Minibinder mutations against a Lysobacter TonB C-terminal domain

The surface covered by the binder consisted of an exposed β-strand at the end of the target chain and the largely hydrophobic helical face beside it. The target was a TonB C-terminal domain-containing protein from Lysobacter, possibly just one domain of it, and the binder was a 64-residue miniprotein. All structures and binding changes described here were computed predictions rather than experimental observations.

Target: MKLPVAVLALLPLAGSAAGFDARMAQARAAIATREGYAYDLALVPAIHAAMVKCVPPGRAAARRADAFTLVASVDPAGQVGNVQVRPVTPLSLCFGRELDAMKLQPPPRRPRGAGPHPILVQVHDTF

Starting binder: PFFIIDLGGRPLIIAQDPDEFTPEVIERAKRKGRELANERNQEVTVFVPDPDGKFRRYEVEPER

The two are predicted to dock like this:
């Protein structure tokens, strides 16, 4: 009768790995507010820096076939976490790694229990 | 070259090379921005880095 499986009653972090589409929706909702939009646009220098490290100037530009989507979280201190990319390619992994290594501006305060600020970056093409 | 990116579903164009900060690069970016804005029927924000690491911002509306 010893050592019940009480830990069994505690679910692991549900949704963290399986929630890509939900995280996309959360990021779209976050940018729909004026404050969220302003924050996401303030991230452009970091996005540019990460992309340039993966696609240096004077290199062949990424083509449409190299398109990808990234979702990530930014905590109140500006640390990036929970980076997921779709599809997984050398370019998307490079961009995700470079972005994950950055400390960003602190995001807007979110309602209690809403979690860290979600971001959605979709790289479509270059020209 | 330029990156075409959506942030949360909002389209952006970001010029790649801060060392090519010229009127020609800016005009190319804004021209593509107009094409994209008309295609998407949506405002496009164009960012062009300068050599100092600052980004010039241009908002391009669809022609409607």
């Amino acid at each position: 009768m010893k050592l019940p499986v009480a830990v069994l009653a505690l679910l692991p972090l549900a949704g963290s790995a399986a929630g890509f589409d939900a995280r996309m929706a959360q990021a779209r909702a976050a940018i729909a507010t004026r404050e969220g939009y302003a924050y996401d646009l303030a991230l452009v220098p970091a996005i540019h820096a990460a992309m340039v490290k993966c696609v240096p100037p004077g290199r062949a530009a990424a083509r449409r076939a190299d398109a990808f989507t990234l979702v990530a979280s930014v905590d109140p201190a500006g640390q990036v976490g929970n980076v997921q990319v779709r599809p997984v390619t050398p370019l998307s992994l490079c961009f995700g790694r470079e972005l994950d290594a950055m400390k960003l501006q602190p995001p807007p305060r979110r309602p209690r229990g809403a979690g860290p600020h979600p971001i959605l970056v979709q790289v479509h093409d270059t020209f | 070259p330029f990156f075409i990116i959506d942030l949360g579903g909002r389209p952006l164009i970001i010029a790649q090379d801060p060392d090519e900060f010229t009127p020609e690069v800016i005009e190319r970016a804004k021209r593509k921005g107009r094409e994209l804005a008309n295609e998407r029927n949506q405002e496009v924000t164009v960012f062009v880095p300068d050599p100092d690491g600052k980004f010039r911002r241009y908002e391009v509306e669809p022609e409607r």

The binder's first strand paired with the target's strand through backbone hydrogen bonds running from target L120 to F127. Its other strands lay against the helical face around target Y37, L41, V44 and H48. Each candidate was made from the working design, meaning the best so far, and compared with it. All mutations were in the binder.

The first candidate, D17F with F47Y, came out far behind in the prediction. Binder D17, in a loop, had rested against target P57, whereas phenylalanine found no steady partner. F47, on the third strand, had touched target L41 and V44, but tyrosine kept only V44, perhaps because its hydroxyl suited that greasy patch poorly. The binder also shifted and lost backbone hydrogen bonds to target D125 and F127.

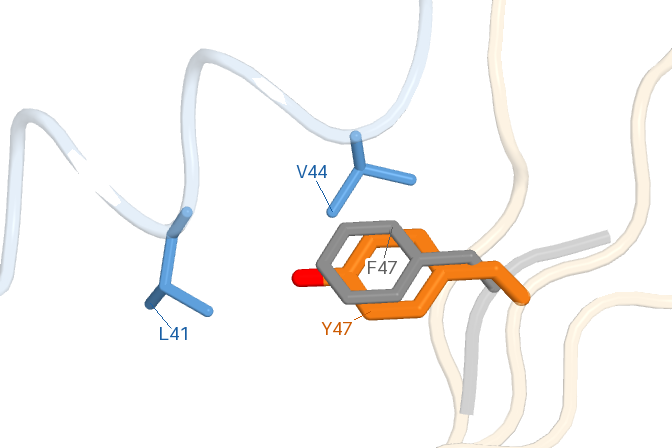
Binder F47Y near target L41 and V44, with the old side chain in gray, the new one in orange and target residues in blue. In every panel, a dashed line is a polar contact in that particular model; the text counts only contacts that most of the models share.

I4R with T45F was expected to help. On the first strand, arginine kept the backbone pairing of I4 and added a salt bridge to target D125, although it lay near the like-charged target R64. On the third strand, T45 had only grazed target Y37, while phenylalanine settled against both Y37 and L41. Either the charge pairing or the added hydrophobic cover could have accounted for the gain. Both mutations entered the working design.

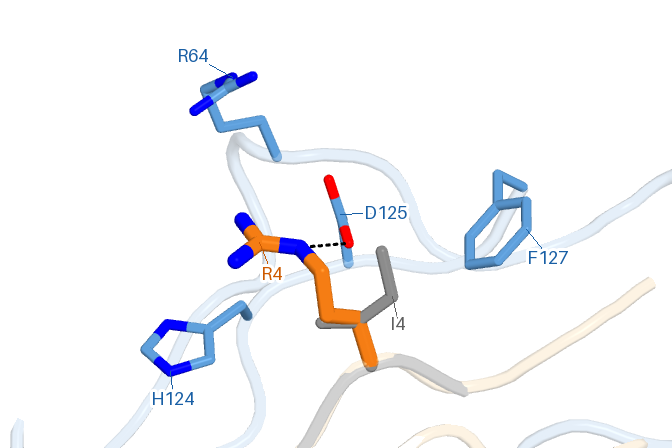
Binder I4R with target R64, H124, D125 and F127.

Computed binding went down with Q16R and F47V. In the loop after the second strand, arginine preserved the hydrogen bond from the Q16 backbone to target H48 and reached target V52, but neighboring binder D17 left target P57. Valine at position 47 still met target V44 and fell short of L41, suggesting that it was too small to replace the ring.

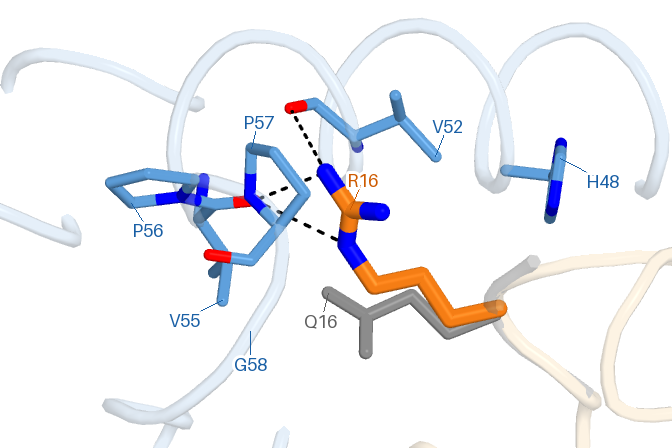
Binder Q16R with target H48, V52, V55, P56 and P57.

The calculation disfavored I14L with F55W. Leucine on the second strand touched target V44 and H48 just as isoleucine had, and tryptophan on the fourth added V44 to the target P45 and H48 contacts of F55. Nearby, however, binder P49 lost target H48 and binder Q16 lost target P57. The new shapes may have displaced their neighbors.

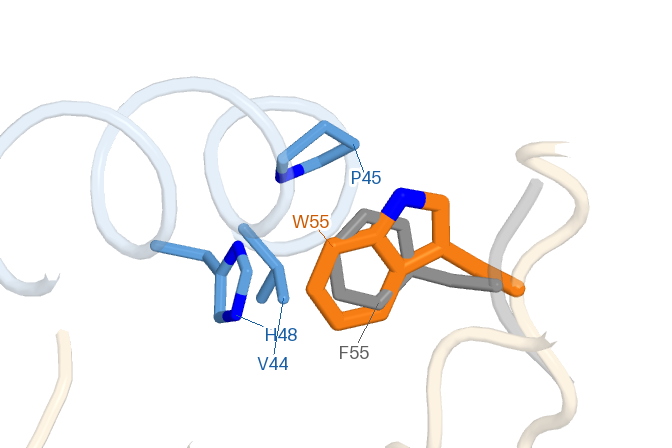
Binder F55W with target V44, P45 and H48.

D6T with G8Y was predicted to be very harmful. Threonine retained the hydrogen bonds of D6 to target Q122 and H124, though it no longer lay against Q122. Tyrosine, in the turn after the first strand, reached target I31 but gave up the backbone hydrogen bond from G8 to target L120. Glycine can adopt backbone angles that other residues resist, and this turn may have needed them.

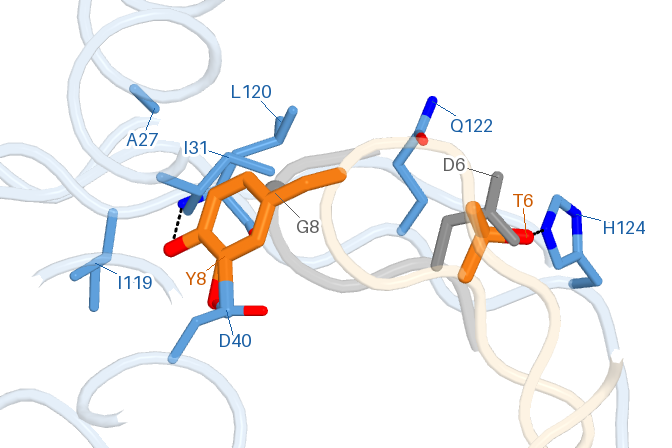
Binder D6T and G8Y with target I31, L120, Q122 and H124.

F3W with D6S came out ahead in the prediction. Like F3, tryptophan nestled against target M51, V52 and T126. It gave up V55 but leaned on target R63 and hydrogen-bonded to its backbone, something a phenylalanine side chain cannot do. Serine kept the contacts of D6 with target Q122 and H124 while removing a negative charge. Binder P1 and Q16 also engaged the target loop, at A62 and R63 respectively. The new loop contacts offered a plausible explanation, although neither mutation was tested alone. Both joined R4 and F45 in the working design.

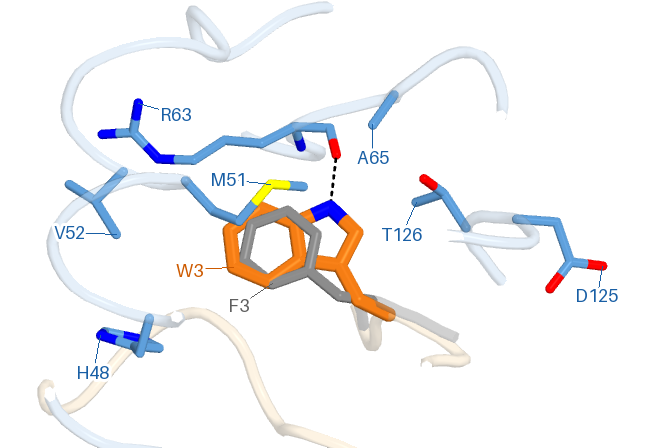
Binder F3W with target M51, V52, R63 and T126.

W3M with L12E was strongly disfavored by the calculation, which could not place the binder with confidence. Methionine removed the ring that had bridged target M51, V52 and R63. Glutamate put a charge on the second strand where L12 had covered target V44, which was probably costly on so nonpolar a surface.

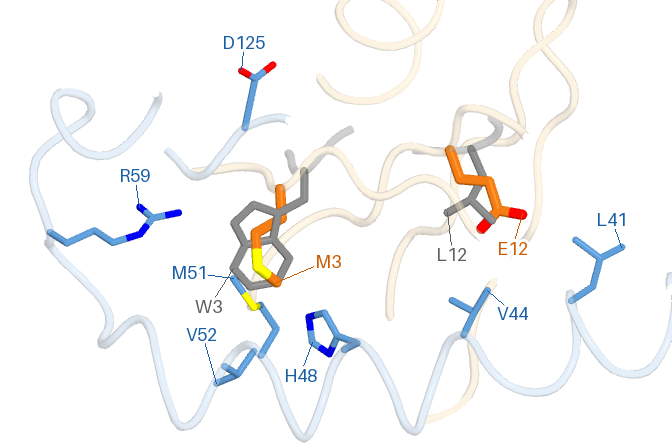
Binder W3M and L12E with target L41, V44, M51 and V52.

P1G with Q16R was expected to hurt. The binder's terminal proline had touched target A62, while glycine merely brushed target F127. Arginine traded the hold of Q16 on target R63 for contacts with target V55 and P57, and binder W3 lost R63 as well. Both mutations thus fell at positions that had been holding the target loop.

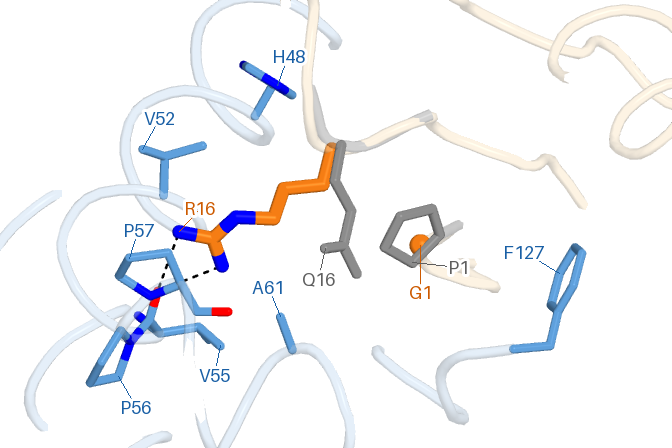
Binder P1G and Q16R with target H48, V55, P57 and F127.

Computed binding fell sharply with L12E and I13D, and no reliable binding arrangement emerged. These second-strand residues had covered target V44 and F127, respectively, and both were now acidic. Burying a carboxylate means stripping away its water with little in return. The earlier result with L12E fitted this reading, though that mutation always had a partner.

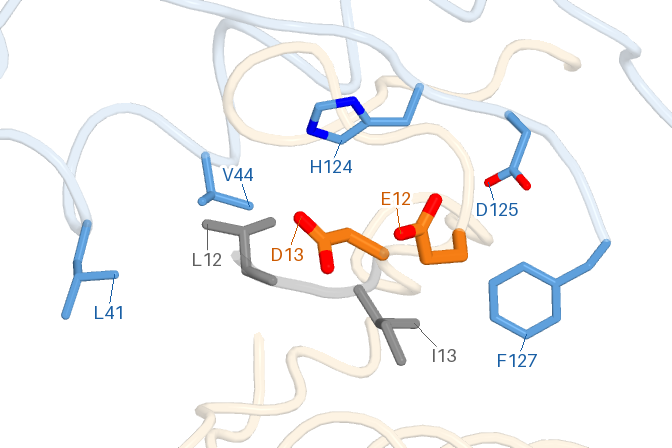
Binder L12E and I13D overlaid on the earlier design's pose, with target L41, V44, D125 and F127.

S6F with A15Y fell far behind in the prediction. Phenylalanine kept the backbone pairing with target Q122 but could not make the hydrogen bond to target H124 that aspartate, threonine and serine had all made. Tyrosine, on the second strand, hardly reached target H48, much like alanine before it. Binder P1 and W3 also lost their grip on the target loop at A62 and R63.

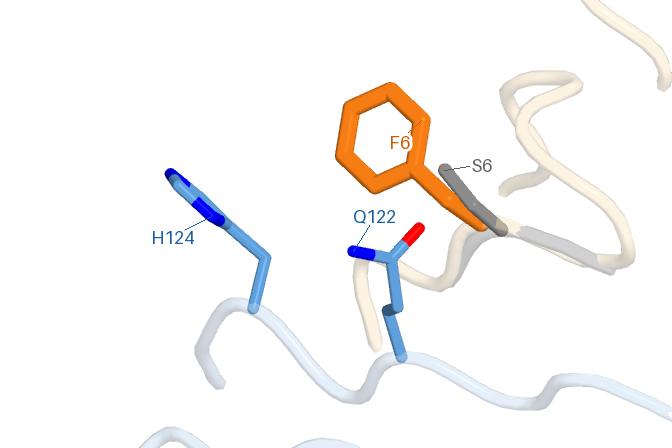
Binder S6F with target Q122 and H124.

The calculation weighed heavily against F2A with I5A. On the first strand, alanine preserved the backbone bonding and contact of F2 with target F127, though with far less surface to offer. I5 had lain against target V123, which alanine scarcely reached. The P1 and W3 contacts with the target loop disappeared too. Strand pairing apparently needed support from hydrophobic side chains.

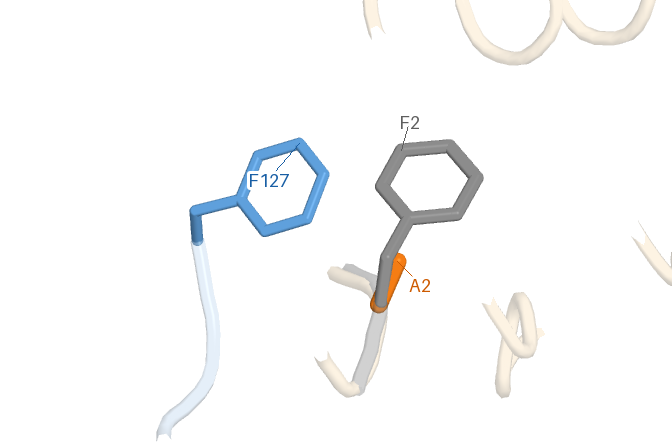
Binder F2A beside target F127.

K32N with F55K was expected to hurt considerably. In the binder's helix, asparagine still touched target F127, as lysine had. The clearer change was at position 55, where phenylalanine had covered target V44, P45 and H48 and lysine only skimmed H48. A flexible, charged chain was probably a poor substitute for that ring. Binder P1 and W3 again let go of the target loop.

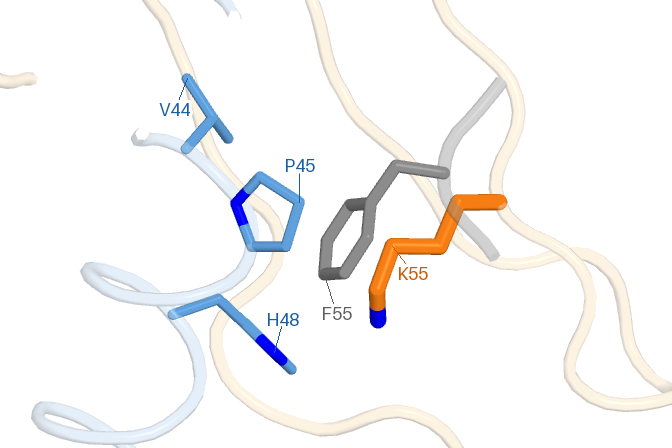
Binder F55K with target V44, P45 and H48.

With I14T and K32W, computed binding dropped steeply. Threonine, smaller and more polar than isoleucine, largely withdrew from target V44 and H48, probably leaving that spot underfilled. Tryptophan found no partner beyond the target F127 already touched by lysine, and the P1 and W3 loop contacts were absent.

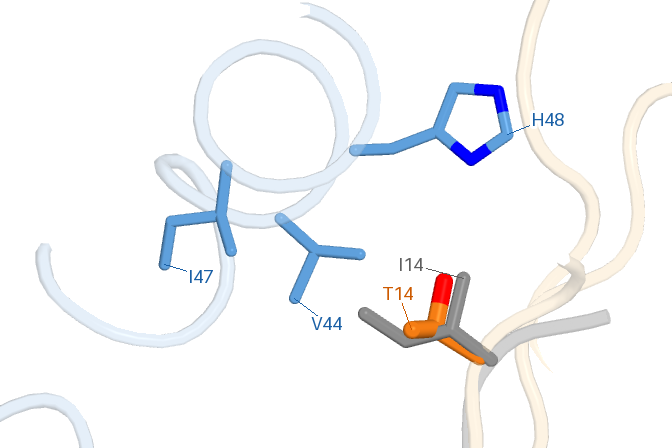
Binder I14T with target V44, I47 and H48.

F2H with R4Y was predicted to do substantial harm. Histidine maintained the contacts of F2 with target F127, using a more polar ring. Tyrosine kept the backbone pairing of R4 but lost the salt bridge to target D125 and the packing against D125 and F127, a plausible source of the decline. Binder P1 and W3 also came off the target loop.

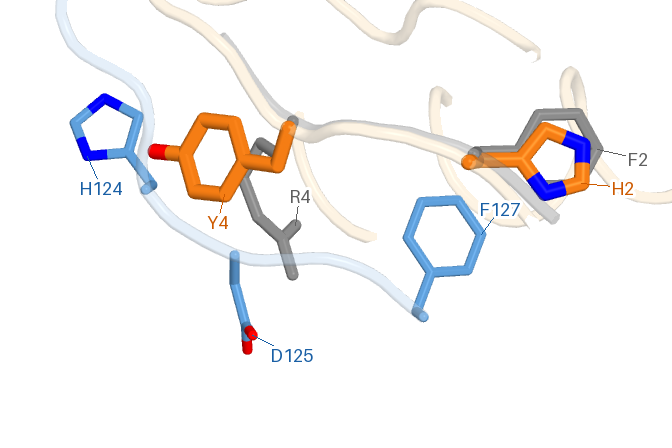
Binder F2H and R4Y with target H124, D125 and F127.

F45I with F47H came out behind in the prediction. Isoleucine kept target L41 but lost Y37, while histidine kept target V44 but lost L41, as tyrosine and valine had at that position. The two phenylalanines seemed better able to span the helical face. Binder W3 also moved away from target V52 and R63 toward V123.

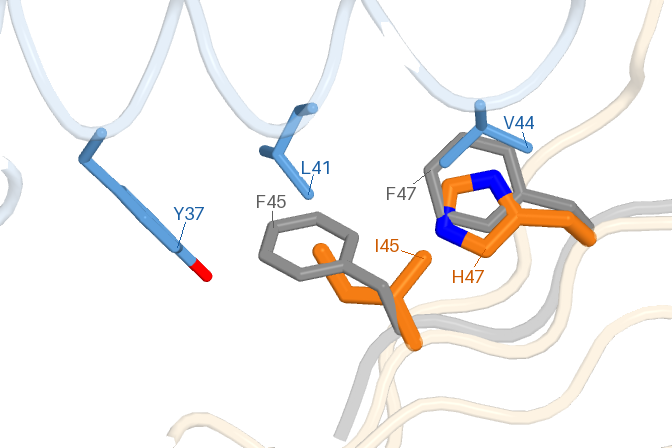
Binder F45I and F47H with target Y37, L41 and V44.

R4V with R10K was heavily disfavored by the calculation. Valine retained the backbone pairing and packing of R4 but could not form the salt bridge to target D125. On the second strand, lysine stayed against target I31 but lost the contact and hydrogen bond that R10 had made with target Y37, so positive charge alone appeared insufficient there. The P1 and W3 loop contacts were also lost.

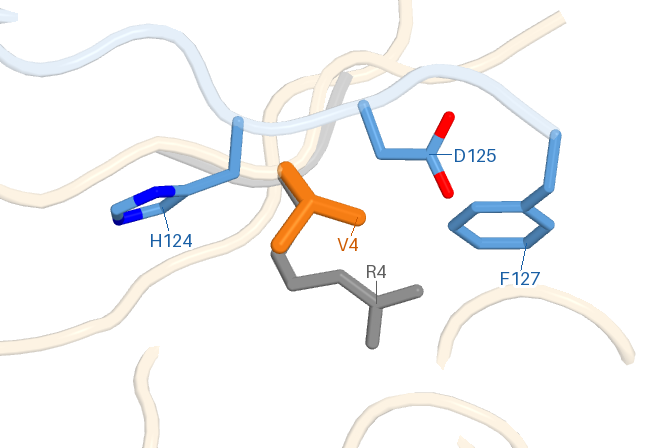
Binder R4V with target H124, D125 and F127.

Computed binding went down markedly for I13M with Q16L. Methionine met target F127 just as isoleucine had. Leucine touched target A60, but the hydrogen bonds from Q16 to target H48 and R63 were gone, along with the P1 and W3 loop contacts. Neither leucine nor arginine had reproduced the link to R63, which suggested a particular fit for glutamine.

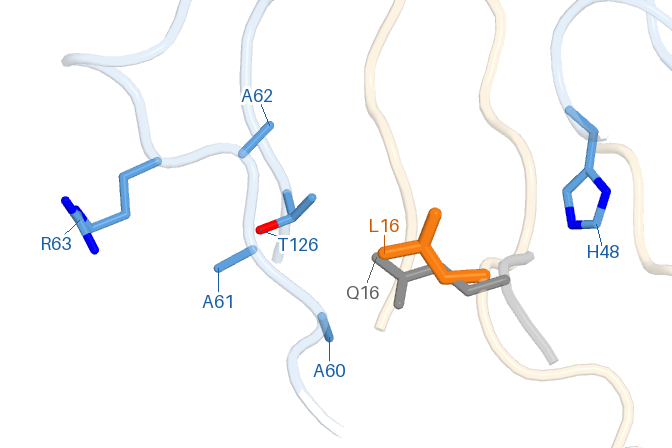
Binder Q16L with target H48, A60, A62 and R63.

L7Y with K32Q was expected to hurt a great deal. At the end of the first strand, tyrosine touched target D40, I47 and V121, as leucine had, and glutamine stayed against target F127. These local contacts did not explain the outcome. Binder P1 and W3 lost the target loop, but that had followed so many different mutations that it may simply have reflected a fragile contact.

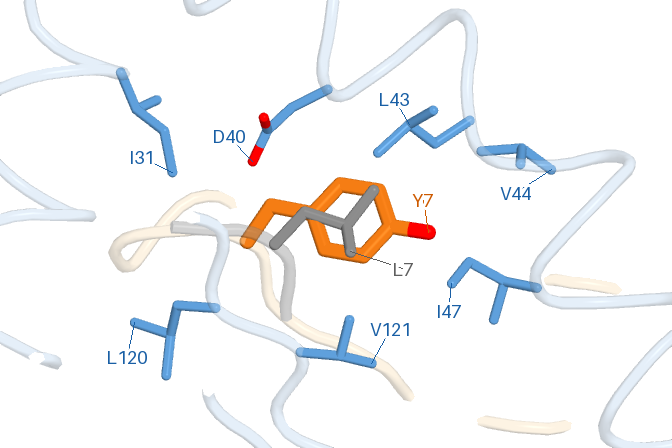
Binder L7Y with target D40, I47 and V121.

The best design overall carried F3W, I4R, D6S and T45F. It came out far ahead of the starting binder in the prediction, with a confidently modelled interface.

Final binder: PFWRISLGGRPLIIAQDPDEFTPEVIERAKRKGRELANERNQEVFVFVPDPDGKFRRYEVEPER

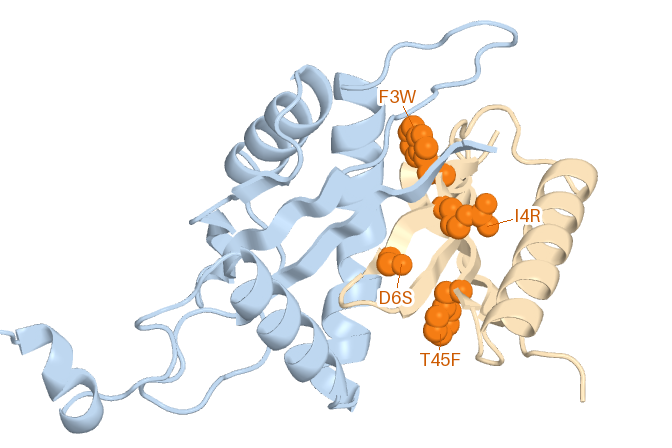
The final complex, with the target in pale blue, the binder in pale orange and side chains that differ from the start as orange spheres.

Because mutations came in pairs, preferences at single positions remained inferences. The predictions favored a binder whose first strand paired with target L120 to F127, with glycine at position 8 in the turn. Along that strand they favored tryptophan at 3 between target M51, V52 and R63, arginine at 4 opposite target D125, a small hydrogen-bonding residue such as serine at 6 beside target H124, and hydrophobic bulk at 2 and 5. Over the helical face, they favored binder L7, L12 and I14 with phenylalanines at 45, 47 and 55, edged by binder R10 at target Y37 and binder Q16 at target H48 and R63. They disfavored charged or polar replacements over target L41, V44 and F127, trimming the hydrophobic side chains, and extra bulk at binder positions 6 to 8.